How do you grip a protein surface where greasy side chains lie among charged ones, across both helix and strand? A binder has to cover the hydrocarbon without stranding a charge away from water. That is the problem posed by our target, a DUF721 domain-containing protein from a Poribacteria bacterium.

The target's sequence: MMQYKNTKKNLTEFQSAVVEVYRQQLAKYLPGVDILDAFATDGIIQVRLNDAAMRDFATGKRVVRLAIKVEDQFNVTLLPHVIPHEN

We start from this helical minibinder of 90 residues: MDRRLARLAREALRAIRFVLRLIYFYAPTLAENGGKPDDDFIEEIIDFAEEAADAVEERFPPIAGGAGSIMQRFIRLFRRYIARIRRRRQ

A model of the two together, with the target as the first chain:
């Protein structure tokens, strides 16, 4: 299940499980990078991350590498995005 | 021989995929601010993309036909895109 309780995005149960695996990878390798929102568009899973995902280029590279690892593991398309932190 | 070229092609495509996904990851920042507050990140992305292109070129000598020829074409297109992003930074 999604931890953020965002029901507007219409993830399937499978897509939700994929997002959870990605969350676990982020928690393991990039503490502080959190998932703020997740949704699917045309079968593409999109994941919005907090500002920590862009704190430096090394972090951004790891964010994308982990996403690609999950894509290959589950044969999906998973695209992370950063939402600027307003506060 | 063919197996070695096939493996190198898959590795190169993975590297290109990674770079394209990085560009997609940073695209909202690029579009929104023209790179002003994030110029250091944009320059790092450009530098990394050029390094990835160089690494792919070193692994695929310009041999007529085959996977090497296709990868050289992709690298040329990719370098043009990089140059366009770099020009916007000015």
């Amino acid at each position: 299940m999604m931890q953020y309780k965002n029901t507007k995005k219409n993830l399937t149960e499978f897509q939700s499980a994929v997002v959870e695996v990605y969350r676990q990878q982020l928690a393991k390798y990039l503490p502080g990078v959190d998932i703020l929102d997740a949704f699917a568009t045309d079968g593409i899973i999109q994941v919005r991350l907090n500002d920590a995902a862009m704190r430096d280029f090394a972090t951004g590279k790891r964010v994308v590498r982990l996403a690609i690892k999950v894509e290959d593991q589950f044969n999906v398309t998973l695209l992370p995005h950063v939402i600027p932190h307003e506060n | 021989m063919d197996r070695r070229l096939a493996r190198l092609a898959r590795e190169a495509l993975r590297a290109i995929r990674f770079v394209l996904r990085l560009i997609y990851f940073y695209a909202p920042t690029l579009a929104e601010n023209g790179g002003k507050p994030d110029d250091d990140f944009i320059e790092e992305i450009i530098d990394f993309a050029e390094e990835a292109a160089d690494a792919v070129e070193e692994r695929f000598p310009p041999i007529a036909g085959g996977a090497g020829s296709i990868m050289q074409r992709f690298i040329r297109l990719f370098r043009r895109y990089i140059a366009r992003i770099r020009r916007r930074r000015q």

Every structure here is a prediction, and every verdict on binding is drawn from those predictions, with nothing measured. Each mutant is built on the baseline, the best design so far, and compared with it.

The first mutant has aspartate in place of Arg17, glutamine in place of Arg21 and methionine in place of Phe48. Both arginines form salt bridges to the target's Glu71; Arg17 also reaches Asp72, and Arg21 lies against Ile68 and Leu79. Phe48 has no lasting contact. This ranks far worse, with no reliable placement on the target. Probably, removing two positive charges and facing an acidic patch with an acid is costly, though the swaps are not separated.

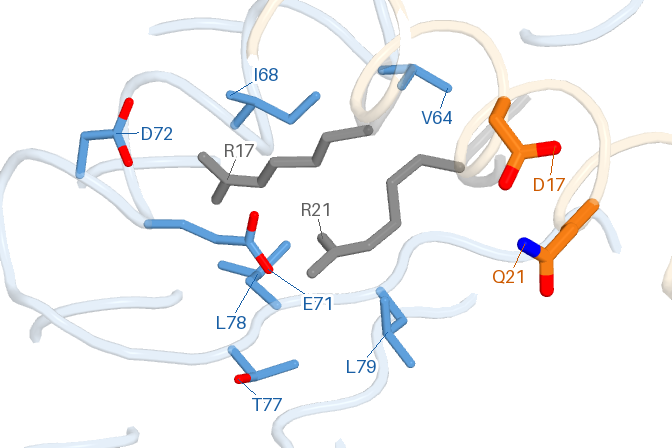
Aspartate at 17 and glutamine at 21, laid onto the earlier pose near the target's Ile68, Glu71 and Asp72, with old side chains gray, new ones orange and target residues blue. In every panel, a dashed line is a polar contact in that particular model; the text goes by what most predictions agree on, which may be fewer bonds.

Now take isoleucine in place of Phe18, leucine in place of Glu44 and leucine in place of Phe48. Phe18 rests on the target's Lys61, Val64, Arg65 and Ile68, Glu44 meets Phe57, and Phe48 has no regular partner. The mutant ranks worse. Its binding geometry is uncertain, so contacts cannot tell us why.

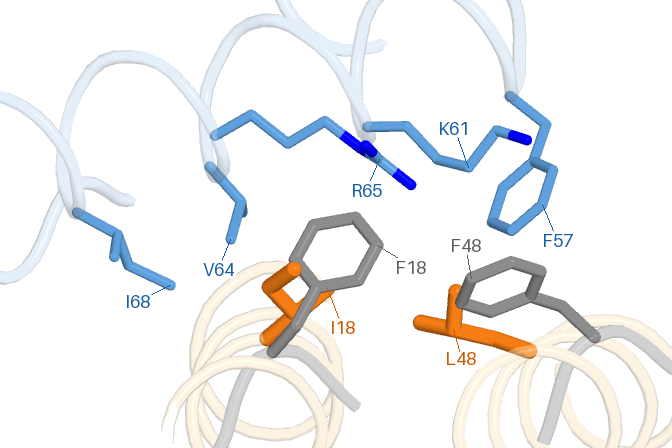
Isoleucine at 18 and leucine at 48, with the target's Phe57, Lys61, Val64 and Ile68.

Next come alanine in place of Tyr24, tryptophan in place of Phe25 and phenylalanine in place of Tyr26. Tyr24 touches the target's Leu79, and Tyr26 its Met54 and Phe57. Phe25 sits between helix and strand, among Ala53, Met54, Gly60, Val63, Val64, Pro80, His81 and Val82. The ranking is worse, and no dependable pose emerges. Tryptophan may be too large for that pocket, but its neighbors change too.

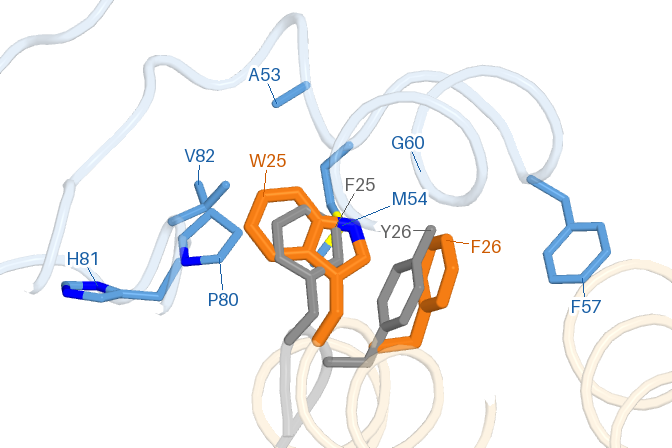
Tryptophan at 25 and phenylalanine at 26, with the target's Met54, Phe57, Pro80 and Val82.

Consider tyrosine in place of Phe18, on the target's helix, with asparagine in place of Leu22, which contacts Phe57, Lys61 and Val64. The pair ranks far worse and cannot be placed with confidence. A polar amide plausibly makes poor cover for the hydrocarbon under Leu22, although tyrosine may share the blame.

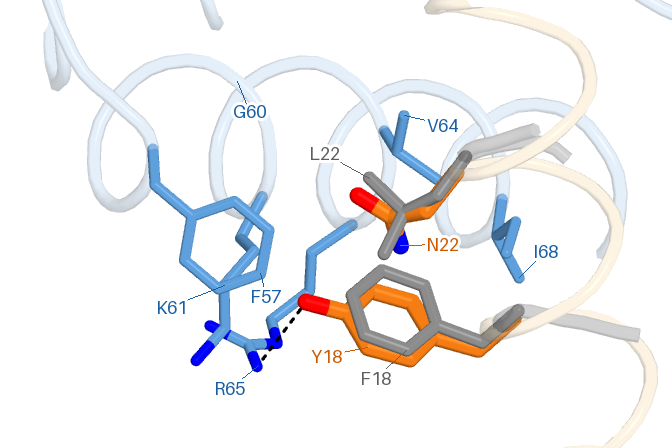
Tyrosine at 18 and asparagine at 22, with the target's Phe57, Lys61, Val64 and Ile68.

We put histidine in place of Asn33, a loop residue with no consistent hold on the target. The ranking is about the same. Histidine finds no partner either, which presumably explains the indifference, and the baseline keeps asparagine.

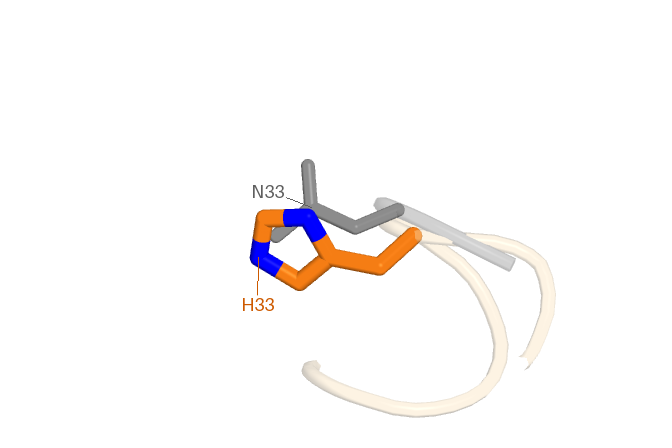
Histidine in place of Asn33, with no target residue near enough to draw.

Another mutant carries lysine in place of Arg21, the partner of the target's Glu71, and methionine in place of Tyr26, which leans on Met54 and Phe57. It ranks worse, without a trustworthy pose. Lysine keeps the charge, so the loss may lie in arginine's flat, multiply hydrogen-bonding tip, in tyrosine's ring, or in both.

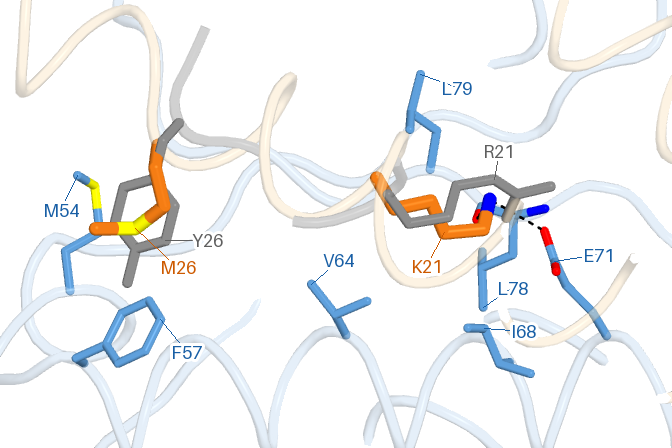
Lysine at 21 and methionine at 26, with the target's Met54, Phe57, Glu71 and Leu79.

What about phenylalanine in place of Tyr24, beside the target's Leu79, and histidine in place of Phe48, which lacks a steady contact? These rank worse. The complex is too uncertain for contacts to explain it.

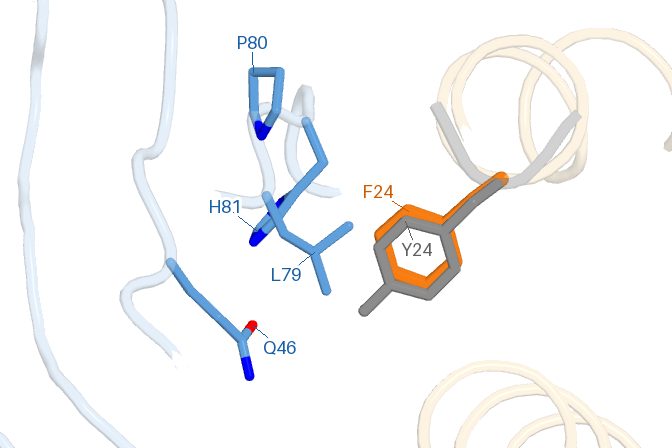
Phenylalanine at 24, with the target's Gln46, Leu79, Pro80 and His81.

Here is aspartate in place of Tyr26, the ring against the target's Met54 and Phe57. This lone swap ranks far worse and leaves no convincing pose. A short, charged side chain likely gives up the packing and is hard to bury there. The starting design is still our baseline.

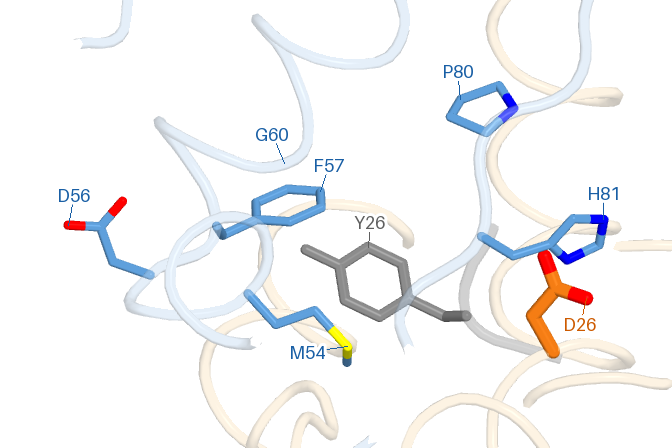
Aspartate at 26, laid onto the earlier pose near the target's Met54, Asp56 and Phe57.

Now we have glutamine in place of Tyr24, leucine in place of Pro28 and isoleucine in place of Phe41. Tyr24 meets the target's Leu79, Pro28 has no stable contact, and Phe41 covers Asp56 and Phe57. The mutant ranks better and becomes the baseline. Gln24 keeps Leu79, Leu28 reaches His81, and Ile41 just grazes Met54 and Phe57. The binder's Thr29 and Asn33 now hydrogen-bond to the backbone of Val82, with Thr29 also packing there. Removing a proline may let the helix settle against the strand, but credit belongs to the trio.

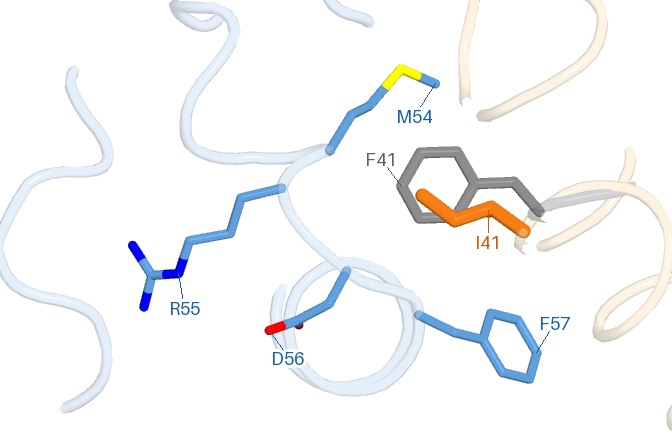
Isoleucine in place of Phe41, with the target's Met54, Arg55, Asp56 and Phe57.

Then comes glutamine in place of Glu44, which lies against the target's Phe57. It ranks better, and we carry it forward. Gln44 keeps that contact. Elsewhere, the binder's Glu32 gains Ile83 and its Lys36 gains Met54, while Phe25 and Tyr26 let go of Met54. A neutral amide is probably easier to hold beside an aromatic ring, with Asp56 nearby. Leucine was neutral too, but its accompanying swaps prevent a fair comparison.

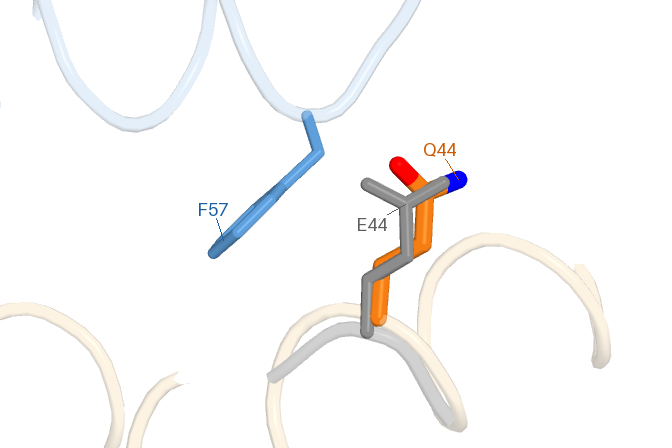
Glutamine in place of Glu44, with the target's Phe57.

On this baseline we try histidine in place of Arg17, isoleucine in place of Arg21 and methionine in place of Lys36. The arginines pair with the target's acidic patch, and Lys36 touches Met54. The result ranks far worse, with no credible docking. Lost salt bridges are again the likely cause, though Lys36 may matter as well.

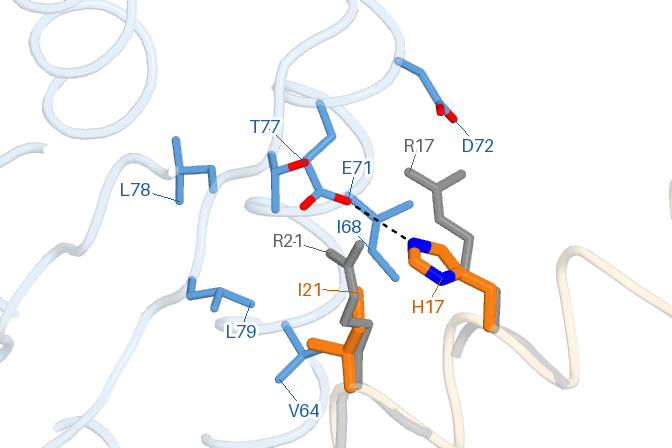
Histidine at 17 and isoleucine at 21, with the target's Ile68, Glu71, Asp72 and Leu79.

Take tyrosine in place of Phe18, along the target's helix, and leucine in place of Phe25, which now contacts Val63, Val64, Pro80, His81 and Val82. This mutant ranks far worse. Tyr18 keeps the old contacts and adds a hydrogen bond to Lys61's backbone, and the binder's Arg14 finds Asp72. But Leu25 retains only His81 and Val82, and Asn33 loses its backbone bond. An underfilled pocket seems to outweigh the new polar contacts, although tyrosine is never tested alone.

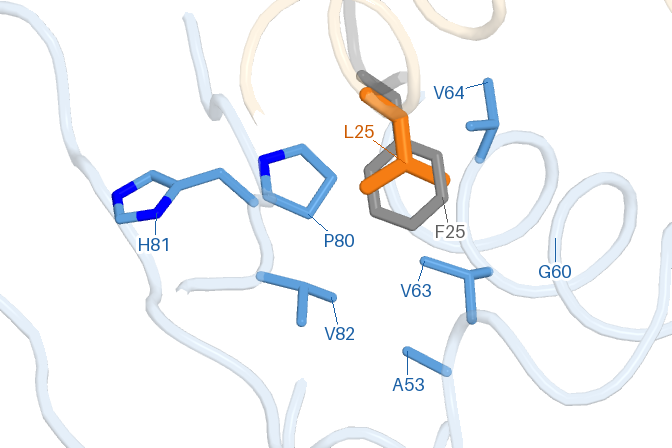
Leucine in place of Phe25, with the target's Val63, Val64, Pro80, His81 and Val82.

Next is valine in place of Phe18, which spans the target's Lys61, Val64, Arg65 and Ile68, with methionine in place of Ile45, which touches Phe57. Together they rank better, giving us a new baseline. Val18 only brushes Val64 and Ile68, Met45 stays on Phe57, Phe25 reaches Ala53, and Asn33 packs against Val82. Flexible methionine may fit the ring more comfortably, but these contacts do not settle which swap helps.

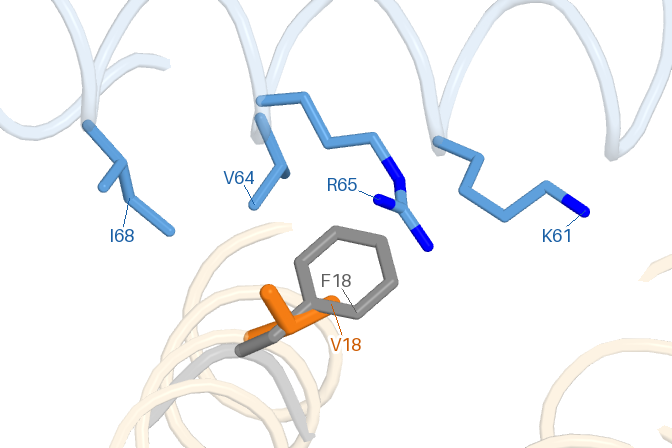
Valine in place of Phe18, with the target's Lys61, Val64, Arg65 and Ile68.

We follow with leucine in place of Val18, lightly touching the target's Val64 and Ile68, and threonine in place of Leu22, seated on Phe57 and Val64. The ranking is far worse. Leu18 makes fuller contact with the helix, while Thr22 keeps Phe57 and trades Val64 for Lys61. Asn33's backbone bond disappears. As with asparagine, a smaller polar residue at 22 is the likely culprit, though neither was tried alone.

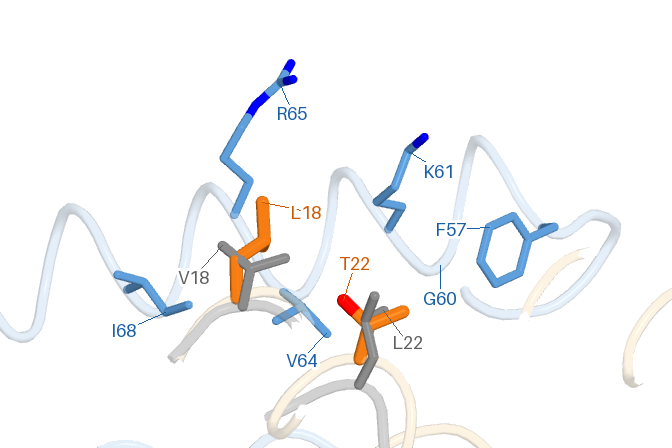
Leucine at 18 and threonine at 22, with the target's Phe57, Lys61, Val64 and Ile68.

Now put histidine in place of Asn33 and alanine in place of Met45. By this stage Asn33 contacts the target's Met54, Val82, Ile83 and Pro84 and bonds to Val82's backbone, while Met45 lies on Phe57. The pair ranks worse. His33 shifts to Arg48, His81, Ile83 and Pro84, with its hydrogen bond going to His81. Ala45 still touches Phe57, but Tyr26 no longer does. A swap that was harmless earlier may now cost a useful bond, or alanine may simply cover too little.

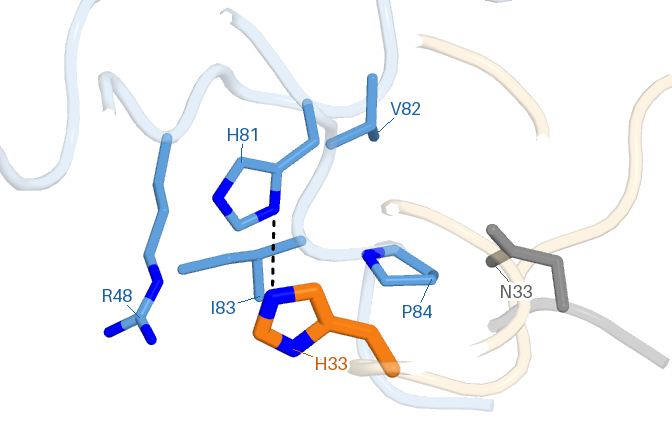
Histidine at 33, with the old binder laid onto the new pose, beside the target's Arg48, His81, Val82 and Ile83.

Consider phenylalanine in place of Val18, which skims the target's Val64 and Ile68, and alanine in place of Glu50, which has no persistent contact. This ranks about level, so the baseline stands. Phe18 recovers its broad footprint on the helix, while Asn33 and Lys36 lose Met54. Extra contact at 18 apparently buys little, which hints that Met45 drove the earlier gain.

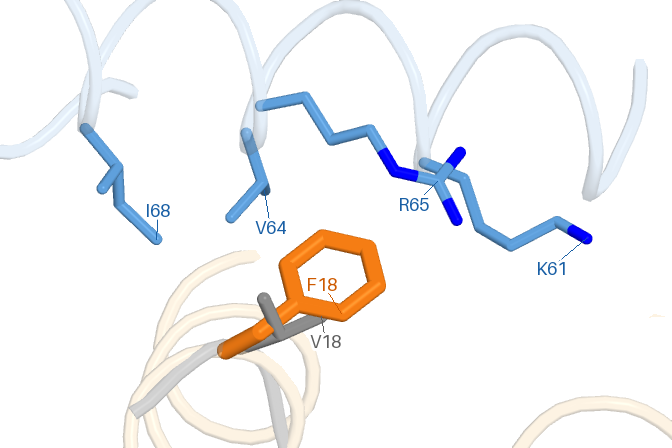
Phenylalanine in place of Val18, with the target's Lys61, Val64, Arg65 and Ile68.

The best design therefore carries Val18, Gln24, Leu28, Ile41, Gln44 and Met45. It ranks far better than the start, and its interface is confidently predicted.

Its sequence: MDRRLARLAREALRAIRVVLRLIQFYALTLAENGGKPDDDIIEQMIDFAEEAADAVEERFPPIAGGAGSIMQRFIRLFRRYIARIRRRRQ

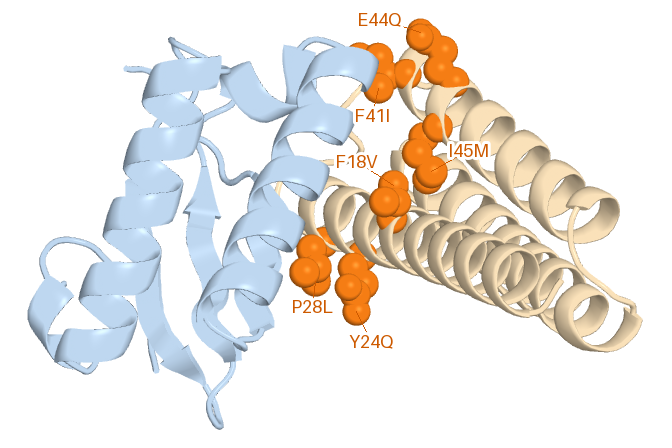
The final complex, target pale blue and binder pale orange, with side chains that differ from the start as orange spheres.

So what does this target want? The predictions favor arginines at binder positions 17 and 21, facing the target's Glu71 and Asp72, and phenylalanine at 25, filling the pocket between helix and strand. Around the target's Phe57 they favor Leu22, Tyr26, Ile41, Met45 and an uncharged glutamine at 44, with Phe48 also joining in. Along the strand, they favor Gln24 on Leu79, Leu28 on His81, and Thr29 and Asn33 bonding to Val82's backbone. Position 18 accepts valine or phenylalanine.

The predictions argue against acids at 26 and 44, each tested alone. From combined swaps, and so less firmly, they also argue against replacing the arginines, putting small polar residues at 22, or resizing the side chain at 25.